# Design review: a minibinder for a yeast elongation factor 1 gamma homolog

The target is the GST C-terminal domain of a putative elongation factor 1 gamma homolog from Saccharomyces cerevisiae.

Target sequence: DFKTRADILRWESLSNSDFLNEVCEVFFPLIGVKPYNATEFKAARENVDTIVSLYEKRLKKQQYLVCDDHETLADLISAAAFSLGFISFFDETWRSKHPEVTRWFNRVIKSRFFEGEFESFKMCETEMQPIK

Starting binder sequence: MTEEERFEREFKEWLEESLEKMRKLLLENPGFTEEEVQALIEYRRKNTKNSKEILQGRRAAKEAAKTDPKGEGLVRALDAAMVIRI

Structure prediction before any mutation:
Amino acid sequence: DFKTRADILRWESLSNSDFLNEVCEVFFPLIGVKPYNATEFKAARENVDTIVSLYEKRLKKQQYLVCDDHETLADLISAAAFSLGFISFFDETWRSKHPEVTRWFNRVIKSRFFEGEFESFKMCETEMQPIK
Amino acid sequence: MTEEERFEREFKEWLEESLEKMRKLLLENPGFTEEEVQALIEYRRKNTKNSKEILQGRRAAKEAAKTDPKGEGLVRALDAAMVIRI
């Protein structure tokens, strides 16, 4: 229905714009693609956690971002953005503070729509440090 | 062909492949009409500012993998994460 489709587009837009932008501002310095700037890096880390709180709050209420019982495109696109965090700076400490997002991510990456690309995916244990 | 021209070709091919996967996924969902799917696809085609940077990051990780085993891990993780990414 229209409400369900609007919800999918809303979460998809958040994931593919605001969230992805901030995750990349942390991720790219961590892998050496962009130069490290301490002020911008700190701000991006804080912005990531602020945005993640919206996902954590939603996922306390339901298994998936839009629907309770099945994934939608919103979950798939969002998980792809989160994966950049989970491989680099959403470490064990971070995950303990965000259990609903972590549980949701592990569920979604098993979707057949990822065609097995996440079968060897491994979350970082300790956050990466930027190359200074 | 210059390296920039090769990158633009690679990006366009990757984008169209990703959009086609997205289109199929949306059409398997009974809540979307063909018109809504097409409108979303066109919106995503026009809104690609992060996609080039992610592809550039993948290229950089691939180059690093030639001399650093951690680079190989990043390429595999990025490939796994990018199946549906725009």

All structures and binding outcomes here are computational predictions, and none comes from an assay.

## 1. Ile54Glu

Within the binder, Ile54Glu decreases predicted affinity relative to the starting design, which remains the reference. Binder Ile54, on helix 3, rests against target Phe28, whereas the variant cannot be placed on the target with confidence. A carboxylate is probably a poor substitute for a hydrocarbon beside this aromatic ring.

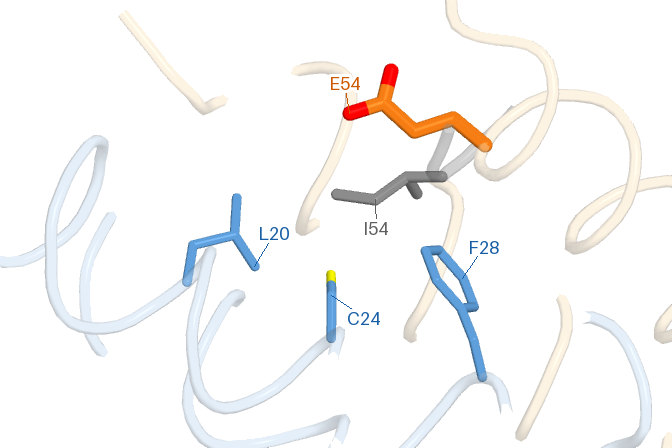
Ile54Glu, with the old side chain in gray, the new one in orange, and target Leu20, Cys24 and Phe28 in blue. Only one of the repeated predictions is pictured each time, with dashes for its possible hydrogen bonds; the text follows the consensus of the predictions, so the two can differ.

## 2. Glu53Met

Glu53Met seems not to matter for predicted binding and is not carried forward. On helix 3, methionine lies against target Phe28 just as glutamate does. Binder Ile54 gains contact with target Leu84, and binder Arg85 hydrogen-bonds to target Asn16, without evident benefit.

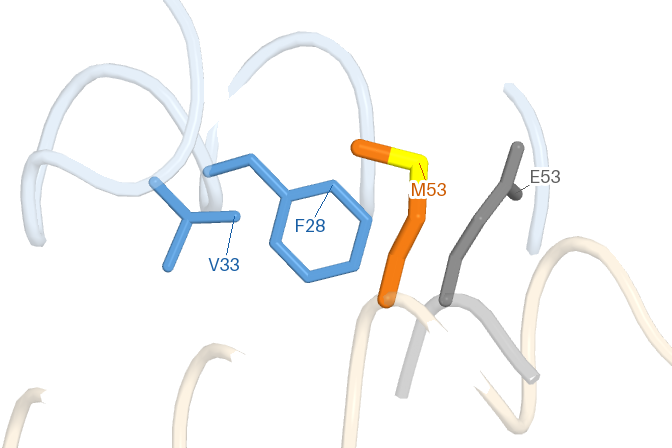
Glu53Met, shown with target Phe28 and Val33.

## 3. Ala81Val/Ile84Trp

With Ala81Val/Ile84Trp, the binder is predicted to bind far better, and this variant becomes the reference. Both edits enlarge side chains on helix 4. Binder Ala81 only grazes target Ala80, while valine packs against target Leu20, Ala80 and Leu84. Binder Ile84 meets target Phe114, and tryptophan extends that contact to target Leu73, Leu76 and Phe113.

The pose shifts, and contacts around binder helix 1 rearrange. Fuller coverage of a hydrophobic surface probably explains the gain, although neither edit can be credited separately here.

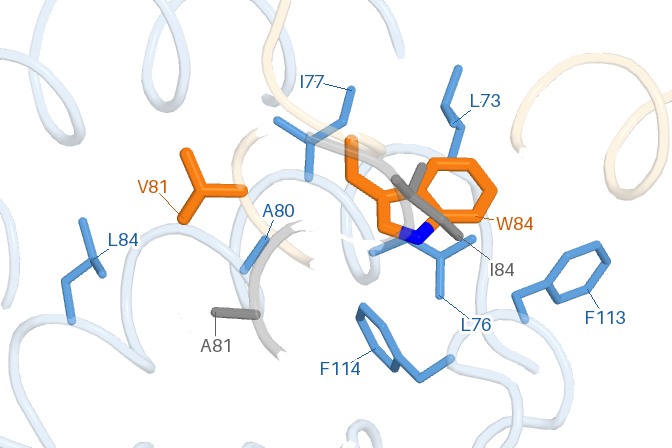
Ala81Val/Ile84Trp, shown with target Leu73, Leu76, Ile77, Ala80, Leu84, Phe113 and Phe114.

## 4. Gly57Trp

Predicted affinity after Gly57Trp stands far below that of the reference, so glycine stays. Binder Gly57, on helix 3, brushes target Ile31 and Val33, but tryptophan finds no consistent partner. The pose shifts, separating binder Glu53 from target Lys34 and binder Leu78 from target Phe27. There appears to be too little room for a large ring.

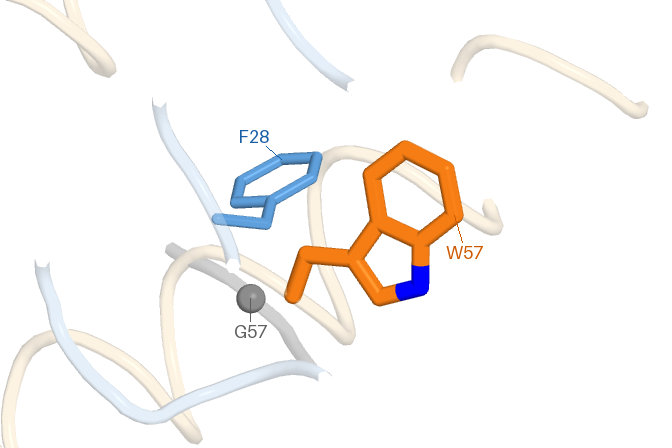
Gly57Trp, shown with target Phe28 and the old binder superimposed on the new pose.

## 5. Leu26Gly/Lys49Arg

The Leu26Gly/Lys49Arg change sharply decreases predicted affinity and is dropped. Binder Leu26, on helix 1, lightly touches target Leu73 and Phe113, while glycine holds no stable contact. In a binder loop, Lys49 lies against target Asn21, and arginine hydrogen-bonds to that residue and to the backbone of target Asn16.

The new bonds do not rescue the variant. Glycine may destabilize helix 1 or leave a packing gap, but the pair does not isolate the cause.

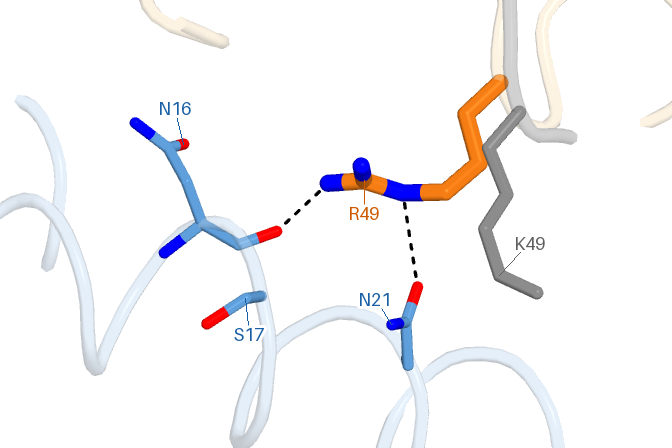
Lys49Arg, shown with target Asn16, Ser17 and Asn21.

## 6. Leu25Gln/Gln56Ala

Leu25Gln/Gln56Ala seems to hurt predicted binding, and the reference is unchanged. On binder helix 1, glutamine keeps the contacts of Leu25 with target Phe113 and Glu115 and adds a hydrogen bond to the latter. On helix 3, alanine still meets target Val33, as binder Gln56 does. The cost may come from putting a polar amide beside an aromatic ring, from shortening side chain 56, or from both.

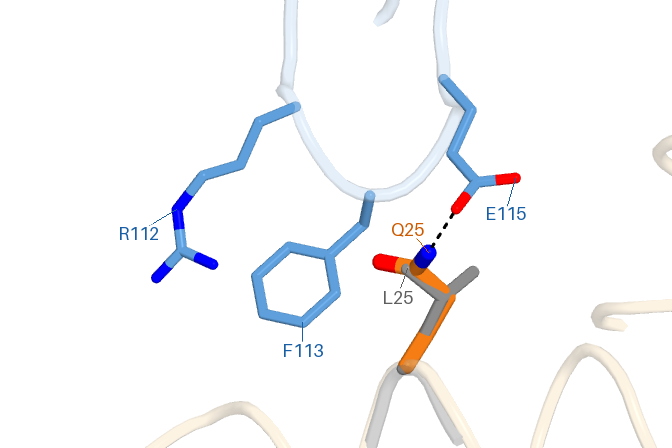
Leu25Gln, shown with target Arg112, Phe113 and Glu115.

## 7. Glu28Thr/Gln56Arg

As for Glu28Thr/Gln56Arg, the binder is expected to bind about as well as before, and neither edit is kept. On helix 1, the salt bridge from binder Glu28 to target Arg112 gives way to a threonine hydrogen bond. Binder Arg56 preserves the contact with target Val33. The salt bridge looks replaceable, although new helix 4 contacts with target Glu117 and Phe121 could mask a loss.

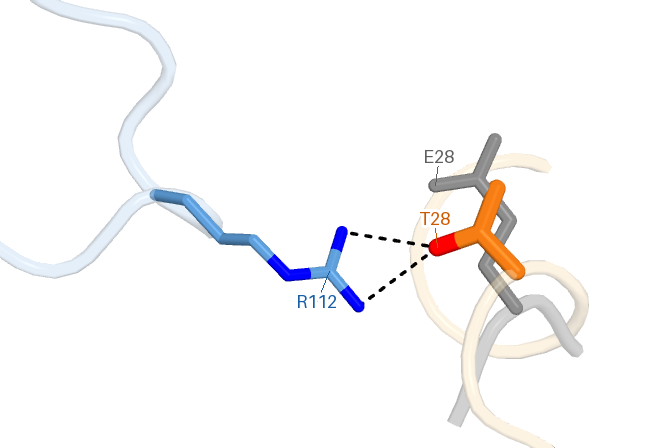
Glu28Thr, shown with target Arg112.

## 8. Ile54Val/Gly57Lys

Computed affinity after Ile54Val/Gly57Lys falls far below that of the reference, and both edits are discarded. In the reference, binder Ile54 meets target Phe28, and binder Gly57 sits close to target Ile31 and Val33. The variant has no reliable pose from which to read contacts. Crowding by lysine would agree with the Gly57Trp result, though the shorter valine may also contribute.

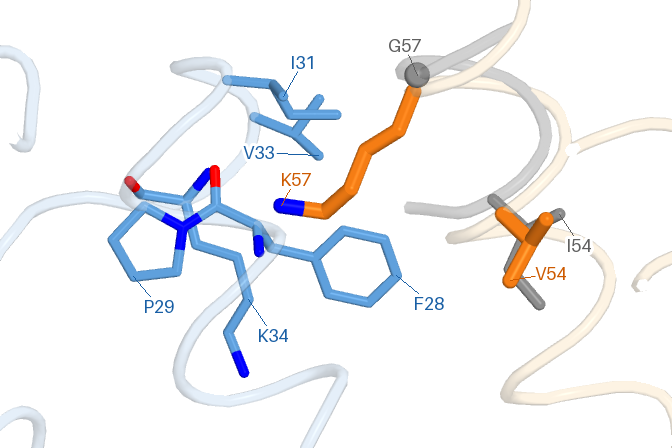
Ile54Val/Gly57Lys, superimposed on the earlier design's pose, with target Phe28, Pro29, Ile31, Val33 and Lys34.

## 9. Phe32Tyr

Within the binder, Phe32Tyr increases predicted affinity, making this variant the reference. Binder Phe32, in the loop after helix 1, leans on target Leu73, and tyrosine forms a hydrogen bond to that residue's backbone. The added hydroxyl plausibly anchors the loop, since even a hydrophobic residue offers polar backbone atoms. Binder Asn29 also gains a hydrogen bond to target Arg112, and helix 4 picks up target Glu117 and Phe121.

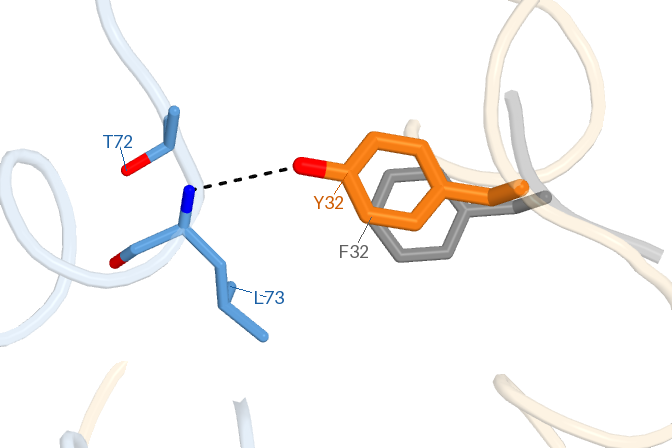
Phe32Tyr, shown with target Thr72 and Leu73.

## 10. Pro30Phe

Pro30Phe seems to help predicted binding and joins the reference. Binder Pro30, in the same loop, has no persistent target contact, whereas phenylalanine reaches target Leu73, Leu76 and Phe113. Binder Trp84 also covers this patch, so the ring probably extends an existing hydrophobic cluster. The gain comes despite binder Leu25 leaving target Phe113 and Glu115, and binder Asn29 losing its hydrogen bond.

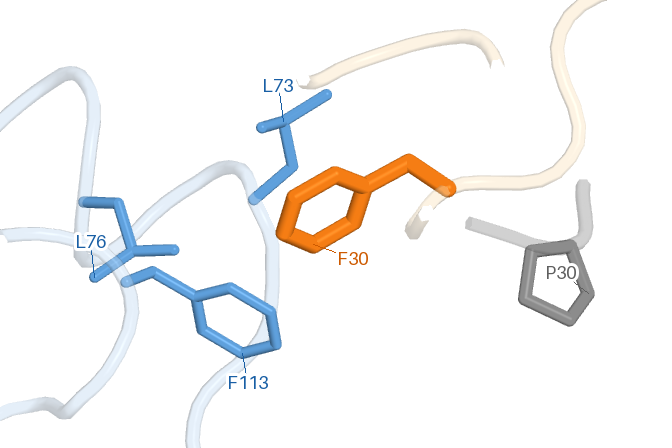
Pro30Phe, shown with target Leu73, Leu76 and Phe113 and the old binder superimposed on the new pose.

## 11. Val81Glu

With Val81Glu, the binder ends up binding worse in the prediction, so valine stays. Glutamate keeps the helix 4 contacts with target Leu20 and Leu84 and adds a hydrogen bond to the backbone of target Ala81. Stripping water from a charged group between leucines probably costs more than that bond returns.

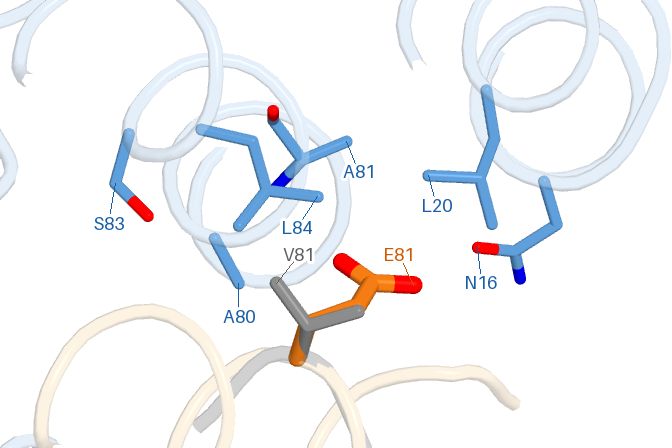
Val81Glu, shown with target Asn16, Leu20, Ala80, Ala81, Ser83 and Leu84.

## 12. Tyr32Leu

Modelled affinity after Tyr32Leu stands below that of the reference, which keeps its tyrosine. In this reference, binder Tyr32 packs against target Leu73, while leucine scarcely reaches it. Together with Phe32Tyr, this suggests that the loop benefits from tyrosine's reach, and perhaps its hydroxyl, more than from hydrophobicity alone.

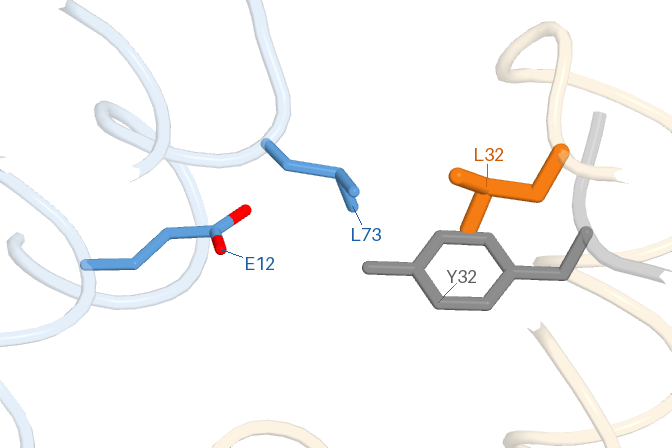
Tyr32Leu, shown with target Glu12 and Leu73.

## 13. Glu53Lys/Trp84Leu

The Glu53Lys/Trp84Leu change decreases predicted affinity and is not adopted. Binder Glu53 now touches target Phe28, Val33 and Lys34. Lysine retains only Phe28, possibly because target Lys34 repels it. At binder position 84, leucine keeps target Leu76 and Phe114 and adds Ile77 and a backbone hydrogen bond to Asn16, but gives up target Leu73, Ala80 and Phe113.

Binder Lys49 and Asn50 also lose their contacts with target Asn21. Either edit could account for the decline.

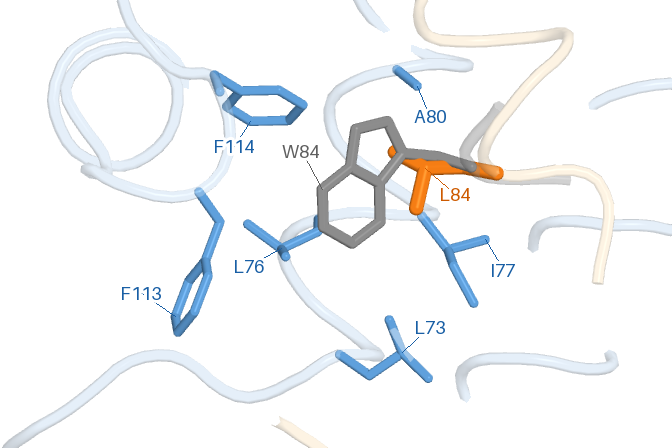
Trp84Leu, shown with target Leu73, Leu76, Ile77, Ala80, Phe113 and Phe114.

## 14. Leu26Ser/Glu72Asp

Leu26Ser/Glu72Asp seems to hurt predicted binding severely and is set aside. Binder Leu26 now rests on target Leu73, which serine only skims. At position 72 on binder helix 4, either acid makes only marginal contact with target Ser120. Elsewhere, binder Trp84 loses target Phe113, and new polar contacts with target Arg5 and Glu12 do not compensate.

Both variants that replace binder Leu26 fare far worse, which suggests a packing role for it, but each carries a second edit.

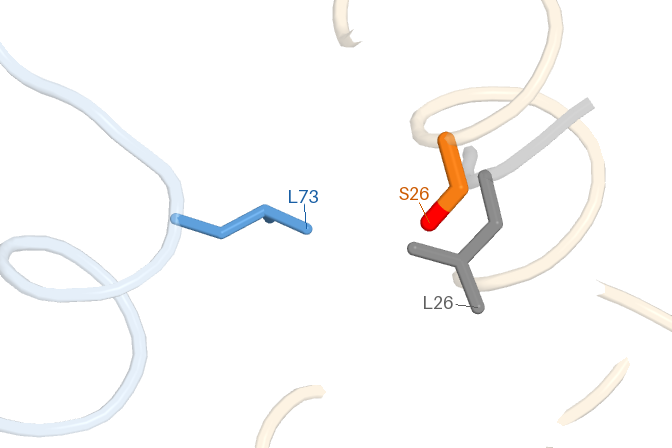
Leu26Ser, shown with target Leu73.

## 15. Gln56Phe

As for Gln56Phe, the binder is predicted to bind worse, and glutamine is retained. Both side chains meet target Val33 from helix 3, so the local contact does not explain the result. Farther away, binder Lys49 loses target Asn21, and binder Asn50 loses target Asn21 and Cys24. The rigid ring may alter how the helix and its preceding loop sit.

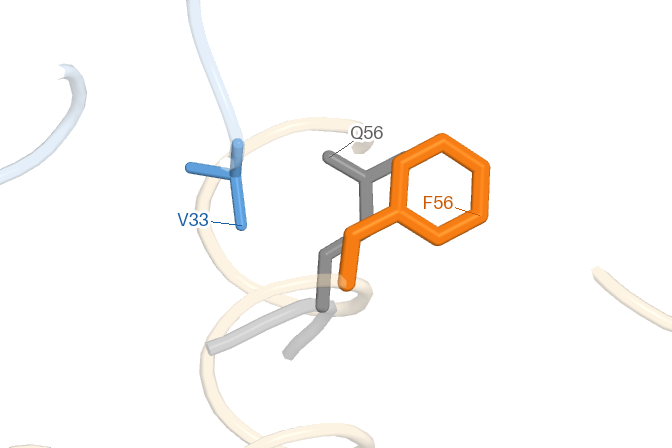
Gln56Phe, shown with target Val33.

## 16. Glu53Val

Predicted affinity after Glu53Val stands below that of the reference, so glutamate stays. Valine keeps target Phe28 but loses Val33 and Lys34, and the binder loop again releases target Asn21 and Cys24. Length may matter as well as charge, since the long, neutral methionine is tolerated here, although in the starting design, where Glu53 packs only against target Phe28.

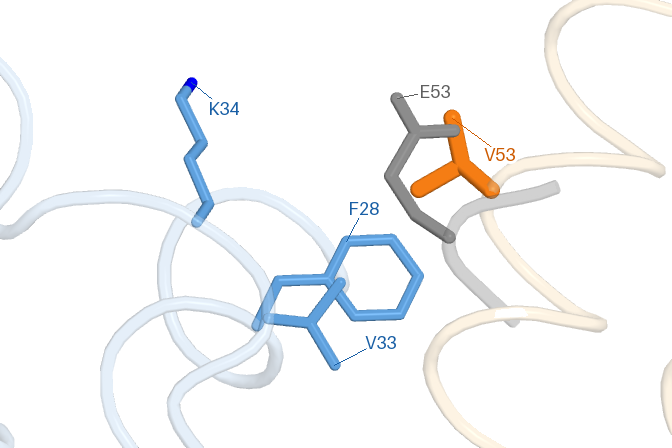
Glu53Val, shown with target Phe28, Val33 and Lys34.

## The resulting design and what the target favors

The best design overall is variant 10, which carries Pro30Phe/Phe32Tyr/Ala81Val/Ile84Trp. It is predicted to bind far better than the start, and its interface is modelled with confidence.

Final binder sequence: MTEEERFEREFKEWLEESLEKMRKLLLENFGYTEEEVQALIEYRRKNTKNSKEILQGRRAAKEAAKTDPKGEGLVRALDAVMVWRI

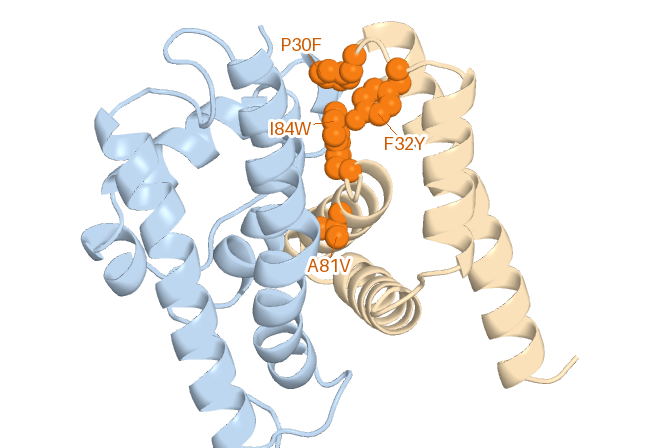
The final complex, with the target in pale blue, the binder in pale orange and the Pro30Phe/Phe32Tyr/Ala81Val/Ile84Trp side chains as orange spheres.

The predictions favor broad hydrophobic coverage of target Leu73, Leu76, Phe113 and Phe114. Aromatic binder residues Trp84 and Phe30 supply it, supported at target Leu73 by Tyr32 and probably Leu26. Binder position 81 suits a nonpolar side chain such as valine against target Leu20 and Leu84.

Around target Phe28, Val33 and Lys34, the predictions favor a binder with hydrophobic isoleucine at 54, glycine at 57, a long side chain such as glutamate at 53, and a flexible polar one at 56. Several weaker variants lose the contacts of binder Lys49 and Asn50 with target Asn21, so these look worth preserving.

On the binder, the predictions argue against acids at 54 and 81, bulk at 57, valine at 53, leucine at 32, phenylalanine at 56 and, less certainly, small residues at 26. They do not reliably reward an extra hydrogen bond when it comes at the expense of nonpolar packing.